# Shaping a nanobody against a chromosome partitioning protein

The target is a bacterial chromosome partitioning protein. The site spans loops, helices and strands, and mixes acidic side chains with aromatic ones.

Target sequence: MKIIAIANQKGGVAKTTSTYNLAAAKAVASKKNRVLMIDLDPQASLTISCGLEPGTGNMEKYNICALFETDKHKQINPAECCFTVDATGLENLYLLPSDLELAVKEGNLIGTRNSDVRLYTALEQLAPYFDYCFIDCPPQLGTLLRNALTAANEVIVPSKTDYLSYRGLKALMETIEGIRSGDGARSLNPDLEFRGVIATLYKGSSNDHRDVLELLKKNYNVLGVVKDTVEVNRRLIEGLPIVLANKGAEVSGVYKNIADKIQK

Starting nanobody: QLQLVESGGGLVQAGGSMRLSCAASGSIPLQVMGWHRQAPGKQRELVAAIRLERINYDDSVKGRFTISRDNTKNTVYLQMNSLKVEDTAVYYCARYRYGVDNYYYWGQGTQVTVSS

Folding the sequences together gives this model.
């Protein structure tokens, strides 16, 4: 299973939009692509973007919190927590939904054994069912993000095309390197690769945005440029990714091109 | 489009056995699959459902009916033993999908008739 962490410390960078559109593009490319999305953010933005209300129906019990349960008598098979994204009509696109209690579960992991490998362990059990996994990471540099980066093969970083967002990449790169190197201890994921940046909310009319895009291209691998459009925001509200809601949009082409280059 | 193709229905005498089959066009074993039935003048009711290792039966069929699946053939089976006249119904293969509407996709149904 190919596991991609979608991460940034800044909010409003189209992280959830990028996660949903990359996963949907991969699922649309072939019915043989079995695709899982994981909502690892306590705010549940990806779950809500899929048209689902956290803590309702089967998701009350079967959600991401189950993967972080430390009581062996309460542990649930992670496969029970994977659901089709019915708004898309795709048979090969699944969500492991978030819940607002995830912040409490993260707090309960402090000082516990193996706190950084919980998601890795769960994804080993899910590997027979999926070919690709996209993790919508939380913005905080904490146990949840360390779980995602410990489990992932690669990291994709959606970043707003402004100077403050560009400056913020340094802290995330240090966190990725800390996972890869082990910070003076044995590394939990020495093979973790930074795939690249998606330059988001780009305004071609802005001199500042053009300058920042050139800095991104100079210092990082830029996977694509996503313009600031109203169409993308409307489609997330309707529970659909833009790659399904408007197949001909420029933004859809950008995500499809990135997804096509992600291979097992 | 997902397709559900049912087979194995027909006429059987009370106390007899019958096996229904439902071939699904998808190969994903995480799907909730099941059987429903609708007797004349009655509402459609759940008979059995299966996901992973979890199985649910209606109380009226426990011990007599067995749901199973073959993930290599994408097929769900309903083995019906010790059939009663009350089991006479149209049997529908169903796929439960979690979502906003939380509804099933249905096959066309197959008639099971149990004669005394």
């Amino acid at each position: 299973m190919k596991i991609i962490a979608i991460a940034n410390q800044k909010g409003g960078v189209a992280k959830t939009t990028s996660t949903y559109n990359l996963a949907a593009a991969k699922a649309v490319a072939s019915k043989k692509n079995r695709v899982l999305m994981i909502d690892l953010d306590p705010q549940a933005s990806l779950t809500i973007s899929c048209g689902l209300e956290p803590g309702t129906g089967n998701m009350e019990k079967y959600n991401i919190c189950a993967l972080f349960e430390t009581d062996k008598h309460k542990q649930i098979n992670p496969a029970e927590c994977c659901f089709t994204v019915d708004a898309t009509g795709l048979e090969n696109l699944y969500l492991l939904p978030s819940d607002l209690e995830l912040a409490v579960k993260e707090g309960n992991l402090i000082g516990t054994r193996n706190s950084d490998v919980r998601l890795y362990t769960a994804l080993e059990q899910l590997a027979p069912y999926f070919d690709y996994c996209f993790i919508d990471c939380p913005p905080q540099l904490g146990t949840l993000l360390r779980n995602a980066l410990t489990a992932a093969n690669e990291v994709i970083v959606p970043s707003k095309t402004d100077y403050l967002s560009y400056r913020g990449l340094k802290a995330l790169m240090e966190t990725i390197e800390g996972i890869r190197s082990g910070d003076g201890a044995r590394s939990l994921n020495p093979d973790l690769e930074f795939r690249g940046v998606i330059a988001t909310l780009y305004k071609g009319s802005s001199n500042d945005h053009r300058d920042v895009l050139e800095l991104l291209k100079k210092n990082y691998n830029v996977l694509g440029v996503v313009k600031d459009t109203v169409e993308v925001n409307r489609r997330l509200i309707e529970g659909l990714p833009i790659v399904l809601a408007n197949k001909g949009a420029e933004v859809s082409g950008v995500y499809k091109n990135i997804a096509d280059k992600i291979q097992k | 489009q997902l397709q559900l193709v049912e087979s194995g229905g027909g006429l059987v005498q009370a106390g007899g056995s019958m096996r229904l089959s439902c071939a699904a066009s998808g190969s994903i074993p995480l799907q909730v699959m099941g059987w429903h039935r609708q007797a004349p003048g009655k509402q459609r009711e759940l008979v059995a459902a299966i996901r992973l290792e979890r199985i649910n039966y209606d109380d009226s069929v426990k011990g007599r009916f067995t749901i199973s699946r073959d993930n290599t053939k994408n097929t769900v089976y309903l083995q019906m033993n010790s059939l009663k006249v009350e089991d006479t119904a149209v049997y529908y293969c169903a796929r439960y999908r979690y979502g906003v509407d939380n509804y099933y996709y249905w096959g066309q149904g197959t008639q099971v008739t149990v004669s005394s």

All structures and outcomes here come from computation, and none has been checked by experiment. Residues are numbered sequentially along each chain, not by an antibody scheme. Each candidate carries mutations in the binder and is compared with its parent, the best design so far.

## 1. R54T+R95D

In the binder's CDR2, Arg54 hydrogen-bonds to target Tyr62 and forms a salt bridge with target Glu80, while CDR3's Arg95 pairs with target Glu91. What happens when they become threonine and aspartate?

The candidate is predicted to bind more weakly, and the parent stays. No reliable pose emerges. Removing two positive charges and adding a negative one probably suits these acidic partners poorly.

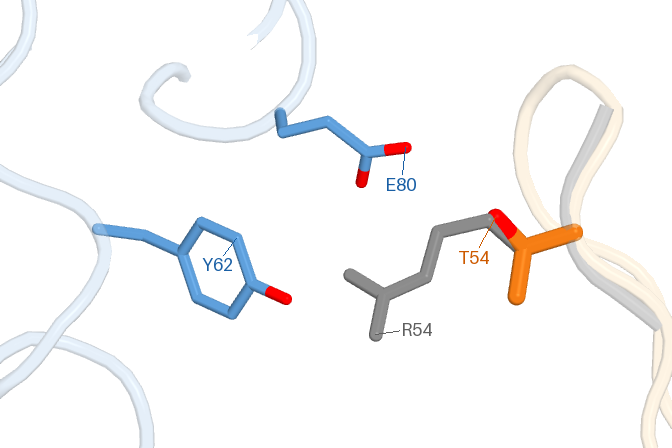
R54T is laid onto the parent's pose near target Tyr62 and Glu80, with the old side chain gray, the new one orange and target residues blue. Here and below, any dashes link polar atoms that lie close in one sampled model; the text goes by what most predictions agree on, which may be fewer bonds.

## 2. L30I+R51K+L52D+R54H

Binder Leu30, in CDR1, rests against target Tyr94, Tyr129 and Phe130. In CDR2, Arg51 hydrogen-bonds to the backbone of target Glu80 and Cys82, and Leu52 lies against target Ala79, Glu80 and Tyr129. How does changing all three, along with Arg54, turn out?

The result is a poorer predicted binder and is dropped. Its placement is uncertain. Aspartate beside target Glu80 could be repelled, but no single mutation can be blamed.

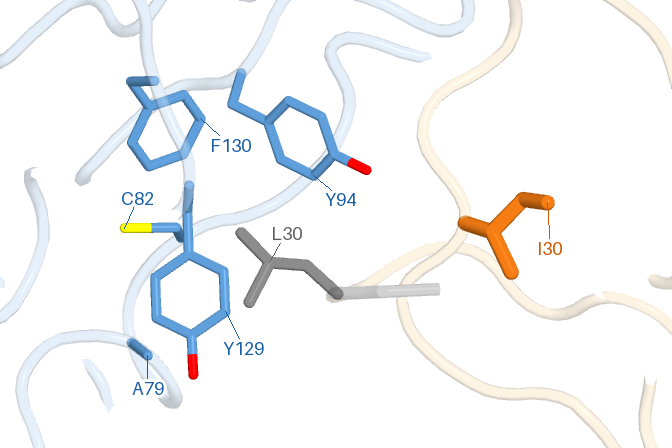
L30I is overlaid on the parent's pose among target Tyr94, Tyr129 and Phe130.

## 3. L30G+R51L+R54Y+R97V

CDR3's Arg97 forms a salt bridge with target Asp86. What if it and binder Arg51 and Arg54 become neutral, while Leu30 gives up its side chain?

The modelled interface deteriorates, so the starting design remains the parent. There is no dependable pose to inspect, though lost charge pairing and lost hydrophobic packing are both plausible causes.

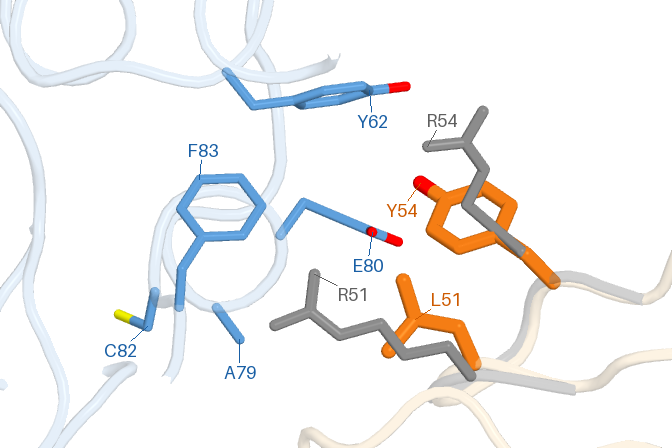
R51L+R54Y is laid onto the parent's pose beside target Tyr62, Glu80 and Cys82.

## 4. R54K+Y96P

Binder Arg54 engages target Tyr62 and Glu80, whereas CDR3's Tyr96 only grazes target Asn58. How do lysine and proline fare?

The modelled interface improves, making this the new parent. Lys54 keeps the Glu80 salt bridge without the Tyr62 bond, and Pro96 brushes target Asp86. The pose shifts: binder Arg95 leaves target Glu91 and takes over from binder Arg97 in pairing with Asp86, while binder Tyr98 leaves Asn58. Proline may reshape CDR3, but its effect is not isolated.

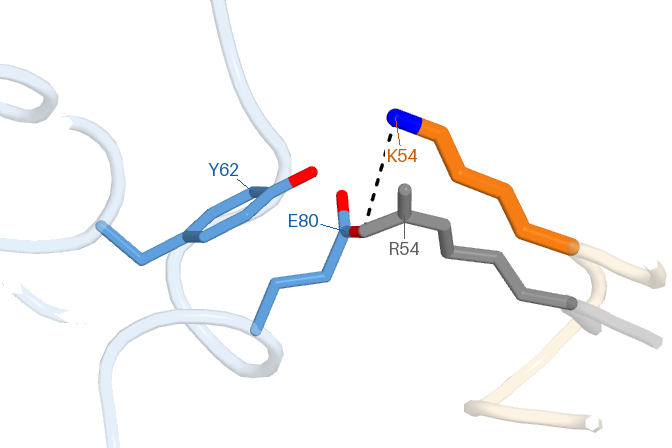
R54K is shown with target Tyr62 and Glu80.

## 5. R51Q

Binder Arg51 lies against target Glu80 and bonds to the backbone there and at Cys82. Can glutamine, also a hydrogen-bond donor, stand in?

The mutation is predicted to be very harmful and is discarded. No trustworthy pose remains. Glutamine is shorter and neutral, which suggests that reach, positive charge or both matter here.

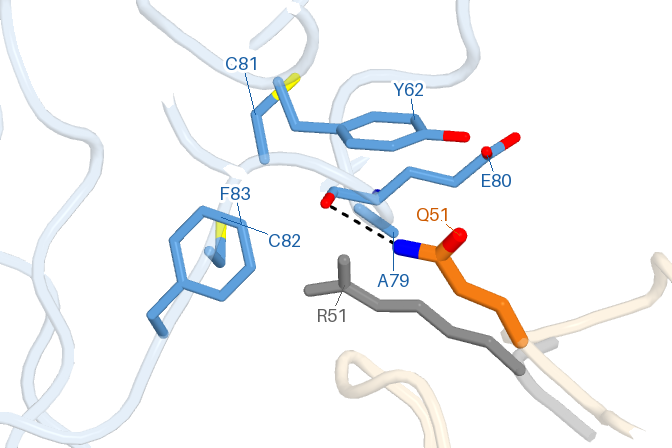
R51Q appears beside target Glu80, Cys81 and Cys82.

## 6. P29M

CDR1's Pro29 sits against target Tyr129. What does methionine do in its place?

This candidate is predicted to bind more tightly and becomes the parent. Met29 touches the same tyrosine, so the contacts alone do not explain the gain. A longer, flexible side chain may fit the ring better.

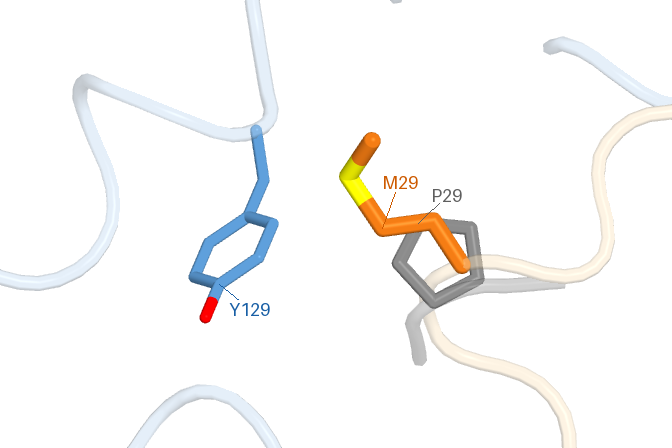
P29M is shown next to target Tyr129.

## 7. V32L+R51K+K54R+V100Y

CDR1's Val32 has no steady partner, and CDR3's Val100 skims target Gly51. Binder Arg51 and Lys54 both meet target Glu80. What follows from enlarging the valines and swapping the basic residues?

The combination is superior by the score, and all four mutations carry forward. Arg54 regains its bond to target Tyr62, while Lys51 bonds to the target backbone at Glu80 but not Cys82. Leu32 and Tyr100 only brush target Asn58 and Ala87, respectively. The restored Tyr62 bond may contribute, though the credit cannot be divided.

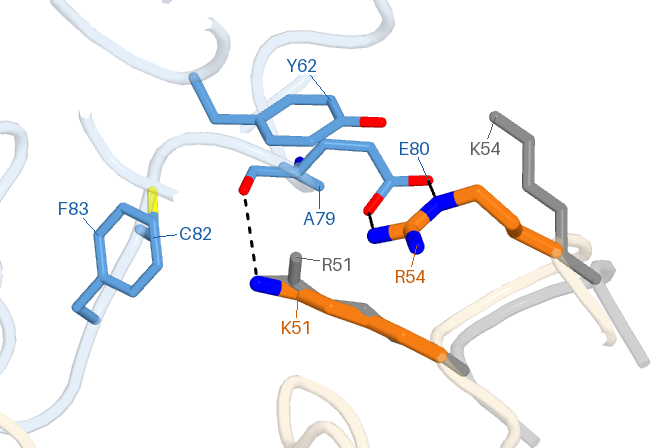
R51K+K54R is shown with target Tyr62, Glu80 and Cys82.

## 8. R54K+Y98W

CDR3's Tyr98 lies against target Phe83 and Asp86, and its backbone bonds to Asp86. How does tryptophan fare there, with lysine replacing binder Arg54 beside target Tyr62?

The candidate is inferior by the score and is set aside. Trp98 contacts target Asn58 and Phe83 but loses Asp86, and Lys54 lacks the Tyr62 bond. Bonds from binder Gly26 to target Glu91 and binder Gln31 to target Tyr94 also vanish. The larger ring's packing apparently cannot offset these losses.

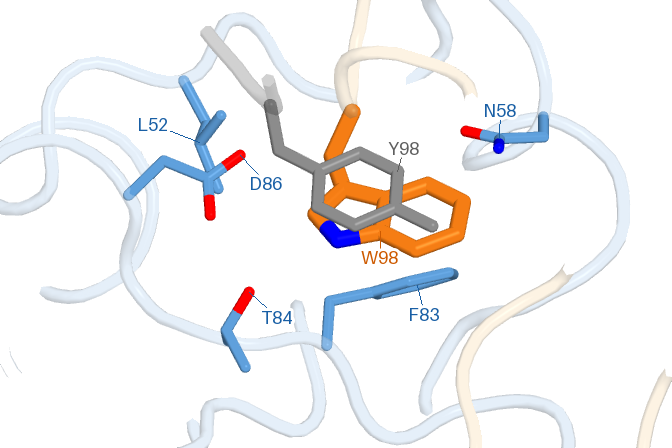
Y98W appears among target Asn58, Phe83 and Asp86.

## 9. G26K+Y98N

CDR1's Gly26 bonds through its backbone to target Glu91, and binder Tyr98 still meets target Phe83 and Asp86. What do lysine and asparagine bring?

They give a better predicted binder, which becomes the parent. Asn98 keeps the tyrosine's contacts and adds hydrogen bonds to target Thr84 and Asp86, including Thr84's backbone. Lys26 lies along Glu91 and bonds to the backbone of target Gly89.

Nearby, binder Ser27 replaces binder Leu2 in bonding to Glu91. Binder Met29 gains contact with target Arg34 and a backbone bond to target Tyr94, which loses its bond to binder Gln31. A small amide seems well matched to the polar loop around Thr84, but either mutation could drive the gain.

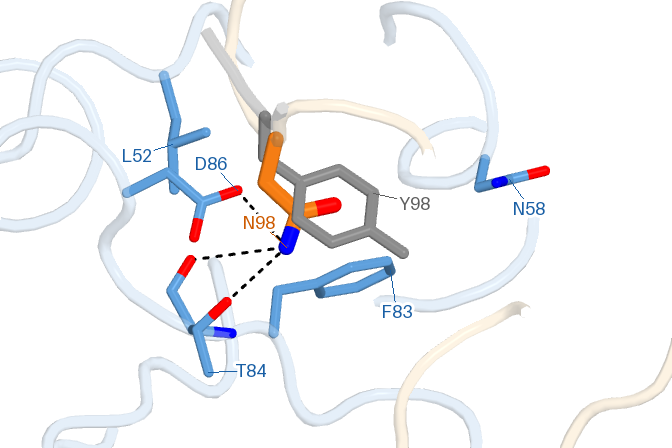
Y98N is shown with target Phe83, Thr84 and Asp86.

## 10. K26G+K51Q+R54K+N98F

Binder Lys26, Lys51, Arg54 and Asn98 hydrogen-bond to the target around Gly89, Glu80, Tyr62 and Thr84, respectively. What is the effect of replacing all four?

The modelled interface deteriorates sharply, and the parent is kept. All four positions lose those bonds. Phe98 spreads across target Leu52, Asn58, Met59, Phe83 and Pro97, and CDR1's contacts rearrange. Broader packing appears to be a poor exchange for the polar contacts.

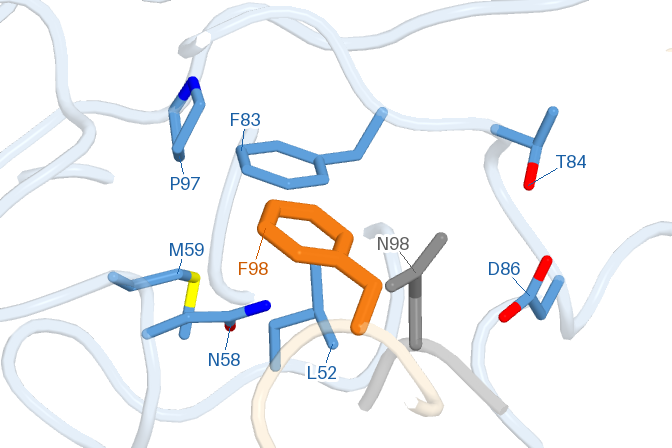
N98F is shown among target Leu52, Asn58, Met59, Phe83 and Pro97.

## 11. R54K+N98F

What if only binder Arg54, bonded to target Tyr62, and binder Asn98, bonded to target Thr84 and Asp86, are changed?

Predicted binding is much weaker, and the parent stands. Lys54 retains the salt bridge to target Glu80, but Phe98 touches only target Phe83. Binder Gln31 loses Thr84, and binder Arg97 loses Asp86. This pair thus suffices for a large drop. Since R54K accompanies a gain in candidate 4, losing the asparagine's bonds is the likelier cause, though that is untested alone.

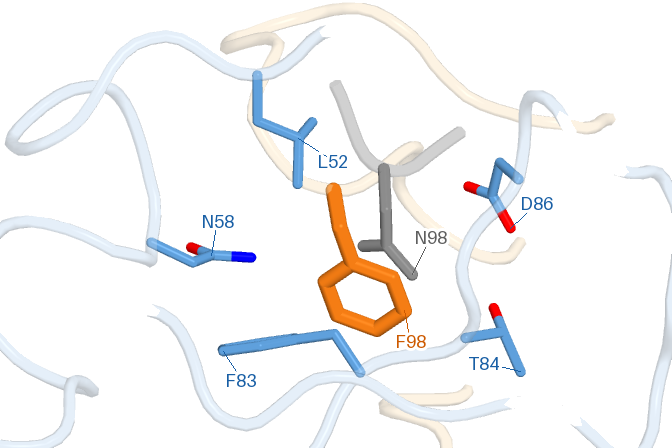
N98F appears beside target Phe83, Thr84 and Asp86.

## 12. M29G+R95L

Binder Met29 nestles against target Arg34, Tyr94 and Tyr129, and binder Arg95 pairs with target Asp86. How do glycine and leucine compare?

They make a far poorer predicted binder and are not kept. The nanobody cannot be placed with confidence, perhaps because a hydrophobic anchor and a salt bridge disappear together.

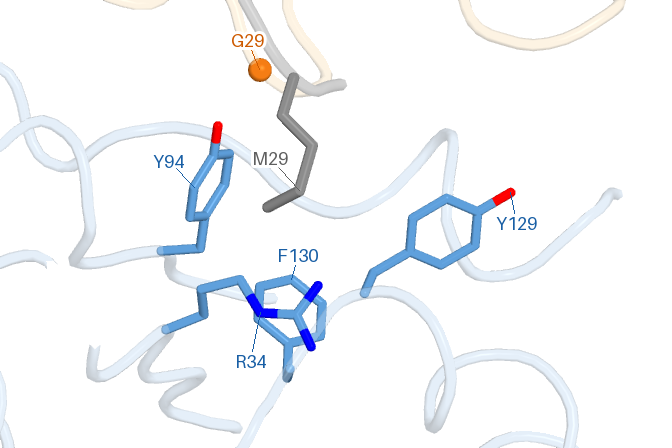
M29G is shown with target Arg34, Tyr94 and Tyr129.

## 13. K51Q+R54K+N98F+Y100E

Binder Tyr100 makes only glancing contact with target Ala87. What comes of putting glutamate there while replacing the hydrogen-bonding binder residues Lys51, Arg54 and Asn98?

By the score, the candidate is far inferior, leaving the parent unchanged. No clear pose is found. Three of these mutations already feature in large losses, so the glutamate's own effect is unknown.

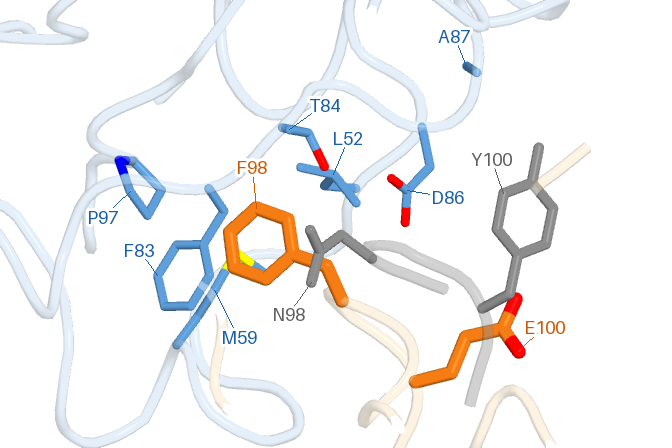
N98F+Y100E is laid onto the parent's pose near target Phe83, Asp86 and Ala87.

## 14. M29Y+R54F

Binder Met29 touches target Arg34, Tyr94 and Tyr129, and binder Arg54 touches target Tyr62 and Glu80. How do aromatic rings fare beside these tyrosines?

The pair is predicted to be strongly harmful and is dropped. Tyr29 keeps the backbone bond to Tyr94 but packs against Tyr129 alone. Phe54 meets target Asn77 and Glu80 with no salt bridge or hydrogen bond, and binder Lys26, Leu52 and Arg97 also lose contacts. Lost charge and a poorer fit of rigid rings may both contribute.

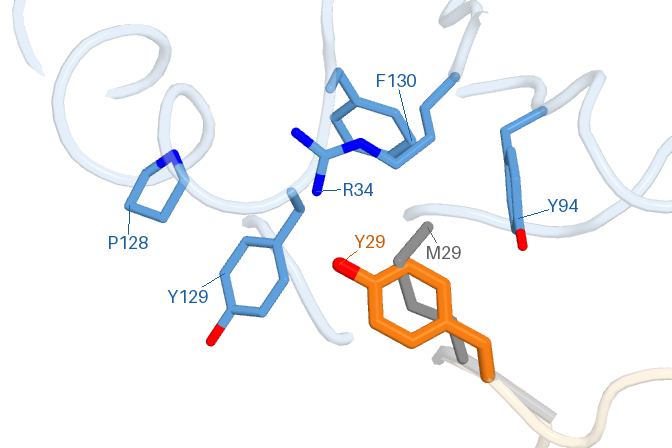
M29Y appears among target Arg34, Tyr94 and Tyr129.

## What the target wants from a binder

Candidate 9 is the best design overall, far superior to the start by the score and with a confidently predicted interface. It carries G26K+P29M+V32L+R51K+Y96P+Y98N+V100Y.

Final sequence: QLQLVESGGGLVQAGGSMRLSCAASKSIMLQLMGWHRQAPGKQRELVAAIKLERINYDDSVKGRFTISRDNTKNTVYLQMNSLKVEDTAVYYCARPRNGYDNYYYWGQGTQVTVSS

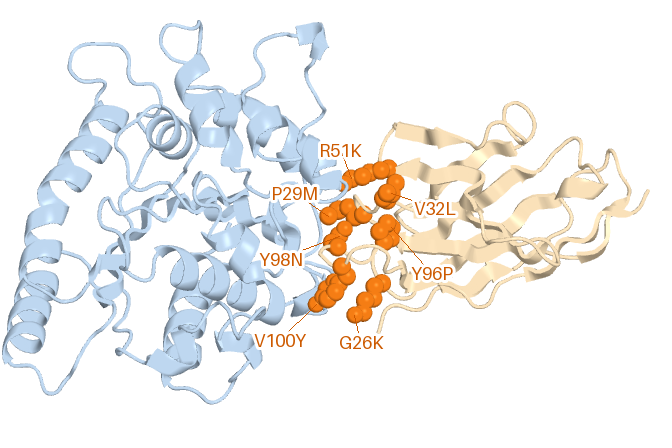
The whole final complex is shown with the target pale blue, the binder pale orange and side chains that differ from the start as orange spheres.

The predictions favor nonaromatic hydrophobic side chains at binder positions 29, 30 and 52, around the target's Tyr94, Tyr129 and Phe130 patch. Methionine at 29 is the only gain shown by a lone mutation.

They also favor basic residues facing the target's acids: lysine or arginine at 51 and 54 near Glu80, arginine at 95 near Asp86, and possibly lysine at 26 near Glu91. At 54, arginine additionally reaches target Tyr62. At 98, they lean toward asparagine, which can bond to target Thr84 and Asp86.

The clearest change to avoid is glutamine at 51. Combined mutations also argue against neutralizing 54 or 95, placing acids at 52 or 95, cutting 29 or 30 back to glycine, and trading the hydrogen bonds of binder Asn98 for aromatic bulk.